Researcher: This site mixes two kinds of surface. Greasy valines, isoleucines and prolines lie on strands and loops, while lysines and glutamates crowd around them, alongside an aromatic stretch of helix. A binder has to cover the first without stranding charges or leaving polar groups unsatisfied. The target is an antibiotic biosynthesis monooxygenase from a Hydrogenedentes bacterium, and the binder is a 73-residue minibinder.

Target sequence: MISVIAKIPLQEGKADEFTEAFKEVAKGVATEEGNFLYSLNFSKKEPDLAVIMERYQDKEALGVHSESDHYKAFGPRIKDLVAGPPEVVIMKEIIVA
Starting binder: MQRRVRRLLLEYLDENFIELFMLFFGELIEEALDSDDDELQERVDEFFEEFRELWEEIERRRRRRRRRRRRND

Modelled complex:
């Protein structure tokens, strides 16, 4: 299984607008049979850094996500909210409890 | 002529950065379906470094435009 962390820097004060856009893409992600986690997270230290945590069955499931209509629709909704390039790490899950 | 084309491409990238990032990331994953996990991570790291550099160029251009506007105000 694959874990993904996506860090998306937001313009100051845009976390609520980003959250609304995330709710819409998350509805589409819920239809992906190969997705097992899709959560949006903010920390107190970095209130304008959106952290999305994701889990997929395999690379094919990640490909289905990245080619989906709901993923493609997400970009336009957040384009004016971001303050920097996304940083994405893709990891193999070694041990899951 | 080439400078004009490059400038127009950078303006397009500036206006569509996230959409293009997401599009090309999807193409990278599709191309790498047969790759092993270490190769995929290397290609992903290279991809993000390239887009980070493009973002820095866009930011330098945005800062030049903001300075021009402040002097006119």

Modeller: No assay stands behind any of this: the structures are computed, and every effect on binding is a model's prediction. Each step is compared with the incumbent, the best design so far.

Researcher: Start with F48M. F48 is on the binder's helix 2 and packs against the target's V88. What does the substitution do?

Modeller: Predicted binding is improved, so M48 joins the incumbent. It touches the target's E87 as well as V88, probably because methionine's long, flexible chain can lie along both. Elsewhere, binder F21 now also reaches V88.

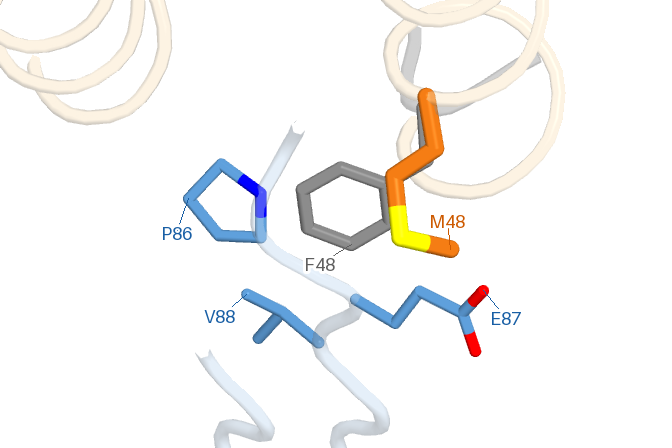
Close-up of F48M, with the old side chain gray, the new one orange, and the target's P86, E87 and V88 blue. In every panel, a dashed line is a polar contact in that particular model; the text follows the consensus of the predictions, so the two can differ.

Researcher: Next, E30D + L33Q + R52W. E30, on helix 1, sits against the target's E67, a like charge. L33, in the loop between the helices, packs on K59 and E60. R52, on helix 2, only grazes P85 and E87.

Modeller: The predicted effect is negative, and the incumbent stays. D30 hardly reaches E67, Q33 keeps K59 but loses E60, and W52 gains packing on P85. Binder E19 also loses its salt bridge with the target's K79. One likely factor is that D30 keeps the negative charge facing E67, but the three substitutions can't be separated.

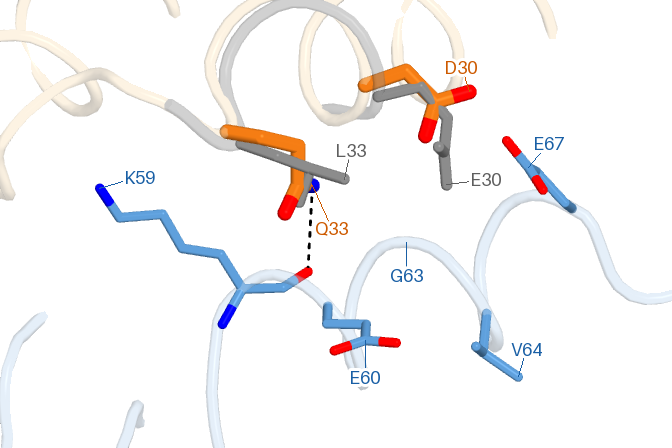
Close-up of E30D and L33Q near the target's K59, E60, G63, V64 and E67.

Researcher: Now F21D + M22E + L40E. On helix 1, F21 covers the target's P86 and V88, while M22 packs on Y71, F74 and G75. L40, on helix 2, covers K59 and I90.

Modeller: Predicted affinity falls sharply, so the incumbent is kept. The model no longer places the binder reliably, so there are no new contacts to interpret. Three acids replacing three hydrophobic side chains probably cost the greasy contact that holds this surface, though the step doesn't say which matters most.

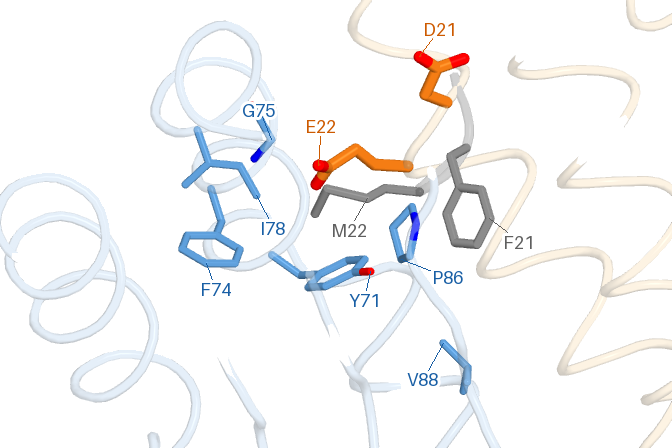
Close-up of F21D and M22E near the target's Y71, F74, G75, I78, P86 and V88.

Researcher: What about F21V + F25Y + S35Q? F21 touches P86 and V88 as before. F25, a turn further along helix 1, packs on the target's V88 and I90. S35, in the loop, bonds to K59 through its backbone.

Modeller: This is predicted to bind worse, and the incumbent is unchanged. V21 loses lasting contact with the target, Y25 keeps both of its neighbors, and Q35 keeps the backbone bond. Valine may simply be too short to reach, but the substitutions came together.

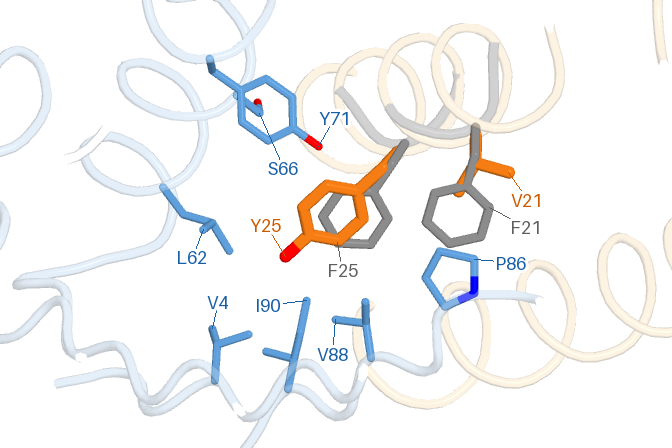
Close-up of F21V and F25Y near the target's V4, L62, S66, Y71, P86, V88 and I90.

Researcher: Then E15A + N16G + F25Y, all on helix 1. E15 makes a backbone hydrogen bond to the target's K79, N16 just brushes K79, and F25 packs on V88 and I90.

Modeller: Predicted binding is reduced, and the incumbent holds. A15 and G16 have no steady contact, and Y25 now lies against S66 and Y71 instead. Glycine tends to loosen helices, which may contribute. Tyrosine at 25 has now appeared in two weaker designs, but never alone.

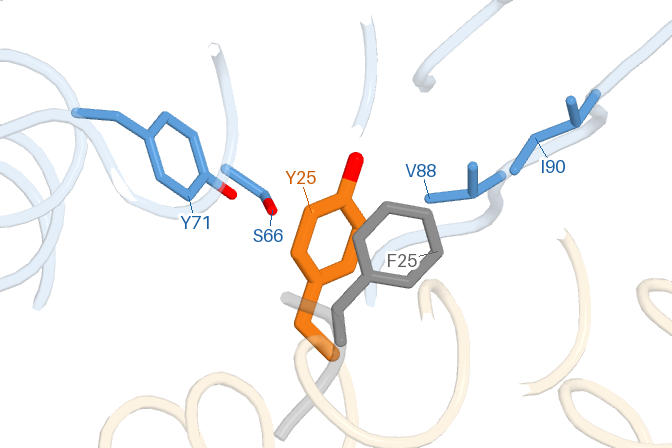
Close-up of F25Y near the target's S66, Y71, V88 and I90.

Researcher: F17Q, by itself. F17 is near the start of the contacting stretch of helix 1 and packs on the target's P85.

Modeller: Predicted affinity falls, and F17 stays in the incumbent. Q17 has no steady contact with the target, and nearby contacts from E15, I18 and E19 thin out too. The likely reason is that a polar amide is a poor substitute for an aromatic ring against proline.

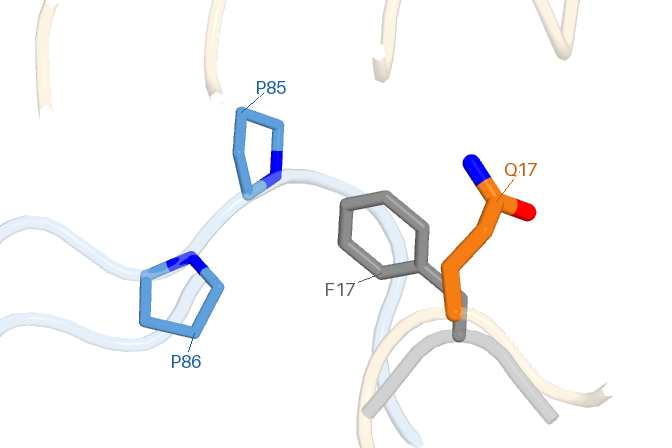
Close-up of F17Q near the target's P85 and P86.

Researcher: F21N + M22Q + F25L: F21 on P86 and V88, M22 on Y71, F74 and G75, F25 on V88 and I90.

Modeller: It is predicted to bind far worse, so the incumbent remains. Again the binder has no dependable placement and no contacts worth reading. Polar amides at 21 and 22 probably suit this nonpolar surface badly, even without a charge. What L25 contributes is hidden here.

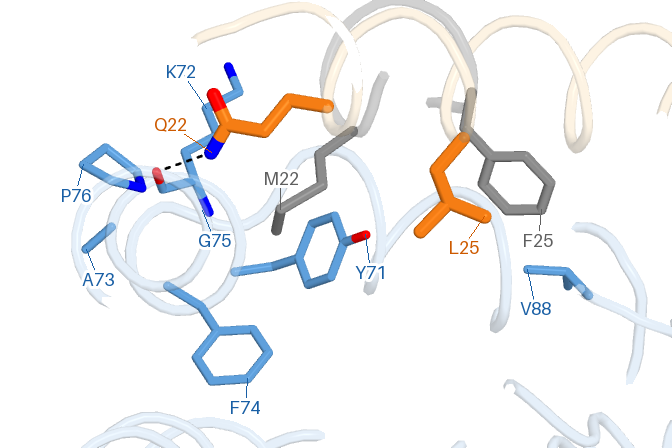
Close-up of M22Q and F25L near the target's Y71, K72, A73, F74, G75, P76 and V88.

Researcher: And M22L + F25L + E30N? The old M22 and F25 contacts are as just described, and E30 still faces the target's E67.

Modeller: Predicted binding is about the same, and the incumbent is not replaced. L22 keeps Y71 but drops F74 and G75, and L25 keeps only V88. N30 hydrogen-bonds to S66 while still packing on E67. Losing a like charge beside E67 may offset the lost packing.

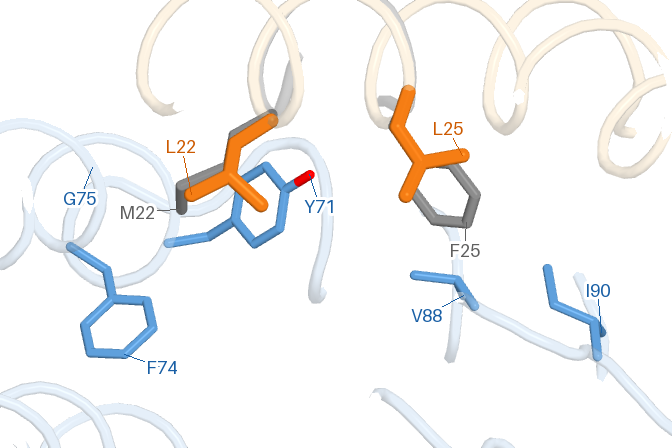
Close-up of M22L and F25L near the target's Y71, F74, G75, V88 and I90.

Researcher: Keep M22, then, and try F25L + E30N + D37E. D37, at the start of helix 2, lightly touches the target's K59 and K92.

Modeller: Predicted affinity rises, and all three substitutions enter the incumbent. L25 again keeps V88, while binder I29 picks up I90. N30 bonds to S66, E67 and the backbone of G63, and E37 packs on I2 and K92. A neutral side chain that can hydrogen-bond probably suits the spot beside E67, though the gain belongs to the set.

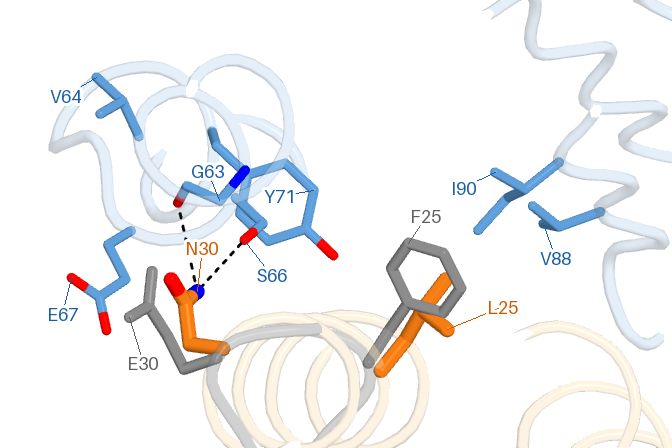
Close-up of F25L and E30N near the target's G63, V64, S66, E67, Y71, V88 and I90.

Researcher: From there, G26F + E37Q + Q41L. G26, on helix 1, barely meets S66 and Y71. E37 packs on I2 and K92. Q41, on helix 2, packs on V89, and its side chain bonds to the backbone of I90.

Modeller: Predicted binding drops a long way, and the incumbent stands. F26 packs on S66 and E67, Q37 keeps its neighbors, and L41 packs on I90 and M91. Leucine can't make the hydrogen bond that Q41 made to the strand, a plausible part of the loss. The shares of the other two are unknown.

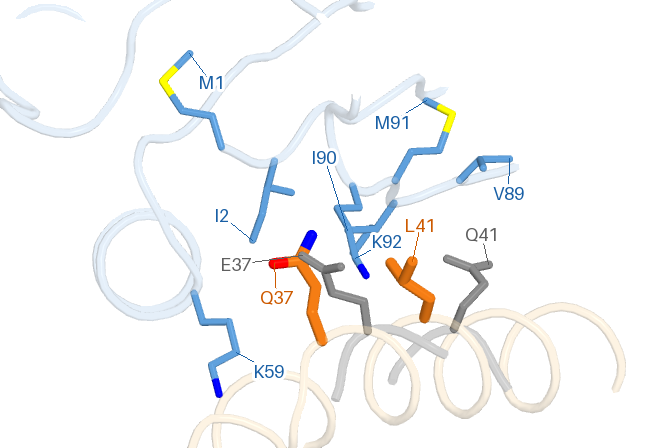
Close-up of E37Q and Q41L near the target's M1, I2, K59, V89, I90, M91 and K92.

Researcher: E15D + E27K + S35L. E15 and S35 make backbone bonds to K79 and K59 respectively, and E27, on helix 1, has no steady target contact.

Modeller: The predicted effect is positive, and the trio is carried forward. D15 and L35 keep those backbone bonds, and K27 comes just within reach of the target's E67. Opposite charges there may help a little, but the contacts hardly change and don't really explain the gain.

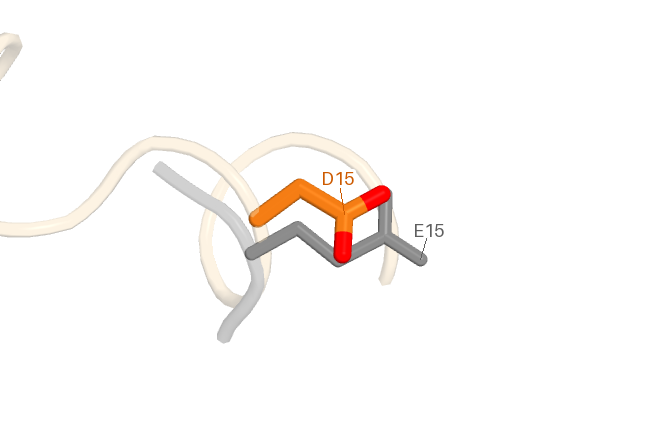
Close-up of E15D, where no target residue is close enough to be drawn.

Researcher: D14L + N16V + M22L, all on helix 1. D14 touches nothing on the target, N16 brushes K79, and M22 packs on Y71, F74 and G75.

Modeller: This set is predicted to bind worse, so the incumbent is kept. L14 and V16 make no steady contact, and L22 keeps only Y71. Bonds from D15 and E19 to K79 vanish, as does the one from N30 to S66. The contacts don't show which substitution is responsible.

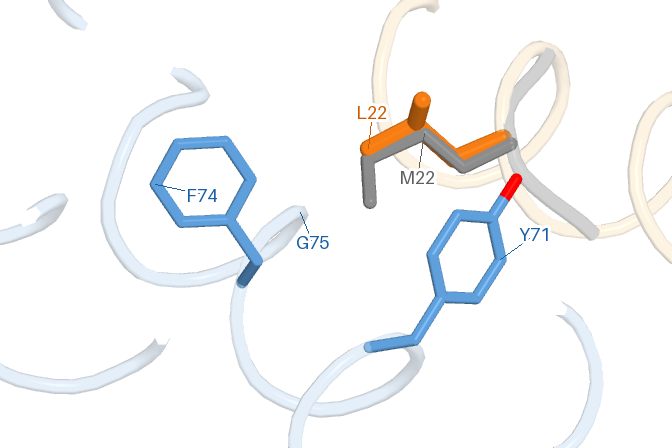
Close-up of M22L near the target's Y71, F74 and G75.

Researcher: N30H isolates position 30, where N30 bonds to S66, E67 and the backbone of G63.

Modeller: Predicted affinity falls, and N30 remains. H30 still bonds to E67 but loses G63 and S66. The bulkier ring probably can't satisfy as many polar partners as the compact amide.

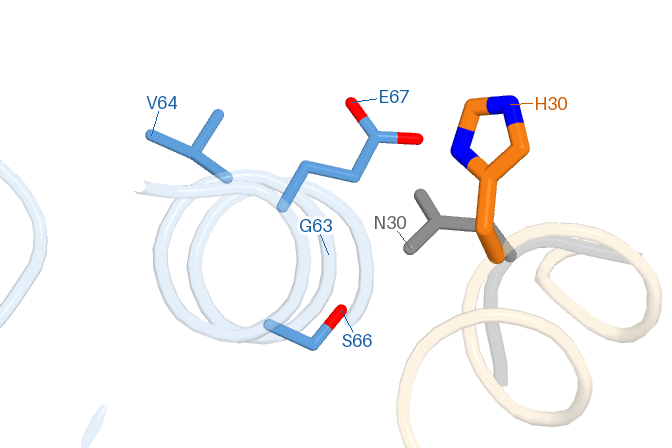
Close-up of N30H near the target's G63, V64, S66 and E67.

Researcher: I18M + M22L + R52Q. I18, on helix 1, packs on G75, I78, K79 and P86. M22 is as before, and R52 now forms a salt bridge with the target's E87.

Modeller: Predicted binding barely moves, and the incumbent is retained. M18 adds V82, L22 loses G75, and Q52 swaps the salt bridge for packing on P85. That new packing may compensate for the lost charge pair.

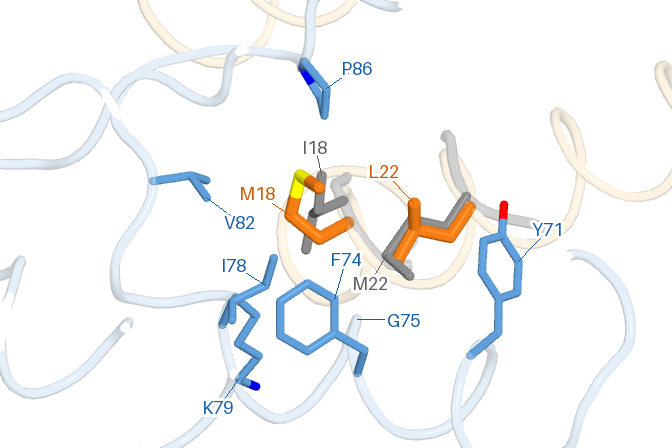
Close-up of I18M and M22L near the target's Y71, F74, G75, I78, K79, V82 and P86.

Researcher: And I18M alone, from the same set of I18 contacts?

Modeller: Also about even, so I18 stays. M18 keeps the old neighbors and adds V82, while D15 and E19 lose their bonds to K79. Isoleucine and methionine are both nonpolar and similar in bulk, which probably makes them interchangeable here.

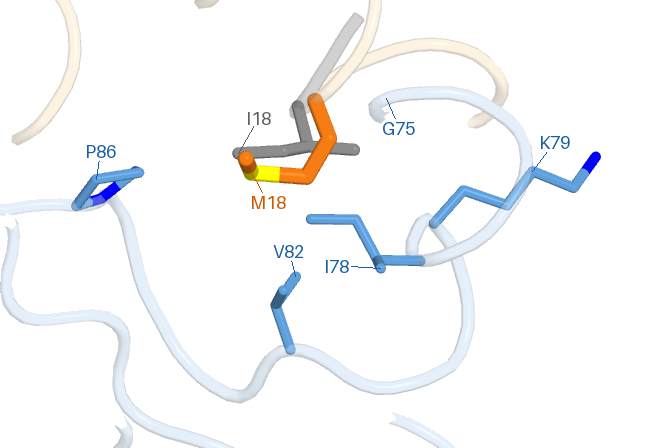
Close-up of I18M near the target's G75, I78, K79, V82 and P86.

Researcher: L23K + L35K + W55M. L23, on helix 1, barely meets Y71. L35 bonds to K59 through its backbone. W55, on helix 2, covers A83, G84 and P85.

Modeller: Predicted affinity falls heavily, and the incumbent survives. K23 has no steady contact, K35 keeps the backbone bond, and M55 holds only P85. Methionine lacks tryptophan's broad aromatic face, a likely contributor, but the two new lysines may matter as well.

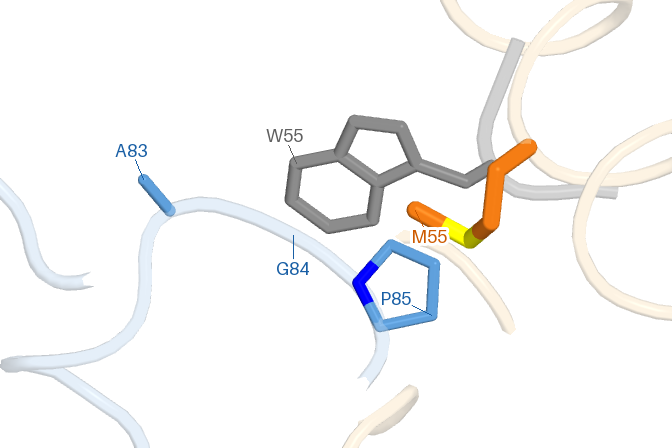
Close-up of W55M near the target's A83, G84 and P85.

Researcher: Finally for position 21, F21E alone. F21 now packs on the target's P86.

Modeller: It is predicted to bind much worse, and F21 stays. E21 still touches P86, but Q41 loses its bond to V88's backbone and E37 its salt bridge with K59. A charged group against nonpolar proline is the probable problem.

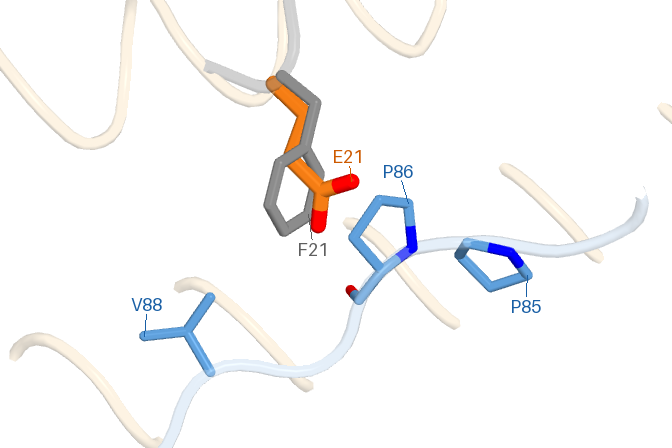
Close-up of F21E near the target's P85, P86 and V88.

Researcher: Which design stands at the end?

Modeller: The incumbent carrying E15D + F25L + E27K + E30N + S35L + D37E + F48M. It is predicted to bind far better than the start.

Final binder: MQRRVRRLLLEYLDDNFIELFMLFLGKLINEALDLDEDELQERVDEFMEEFRELWEEIERRRRRRRRRRRRND

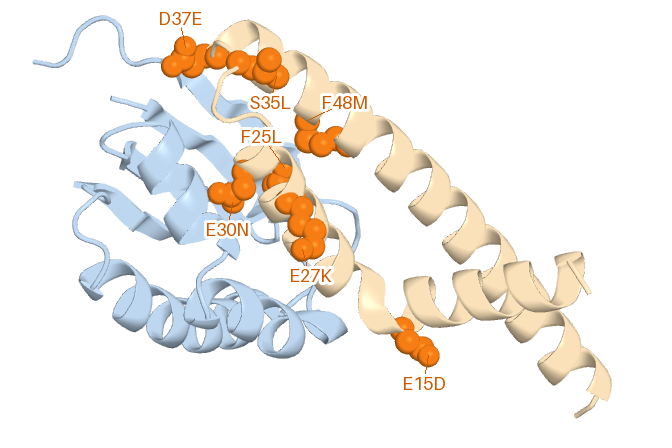
The whole final complex, with the target pale blue, the binder pale orange, and the side chains that differ from the start shown as orange spheres.

Researcher: So what does this target want from a binder?

Modeller: The predictions favor a nonpolar ridge on helix 1. Position 17 wants an aromatic against P85. Position 21 wants phenylalanine by P86: glutamate fails there alone, and aspartate, asparagine and valine appear only in weaker sets. Position 18 accepts isoleucine or methionine. Position 22 should stay nonpolar, with methionine the safer choice, since leucine's results are mixed. Leucine at 25 is compatible with the best design, while tyrosine appears only in weaker sets.

Beside E67, position 30 favors asparagine over histidine, and probably over an acid. On helix 2, M48 beats phenylalanine against E87 and V88. Q41's bonds to the strand backbone and W55's cover of the 83–85 loop look worth keeping, though both were tested only in company. The bonds to K79 seem less critical, because I18M loses them at little predicted cost.

Above all, avoid putting charge or polar amides where the binder meets the prolines and the aromatic helix.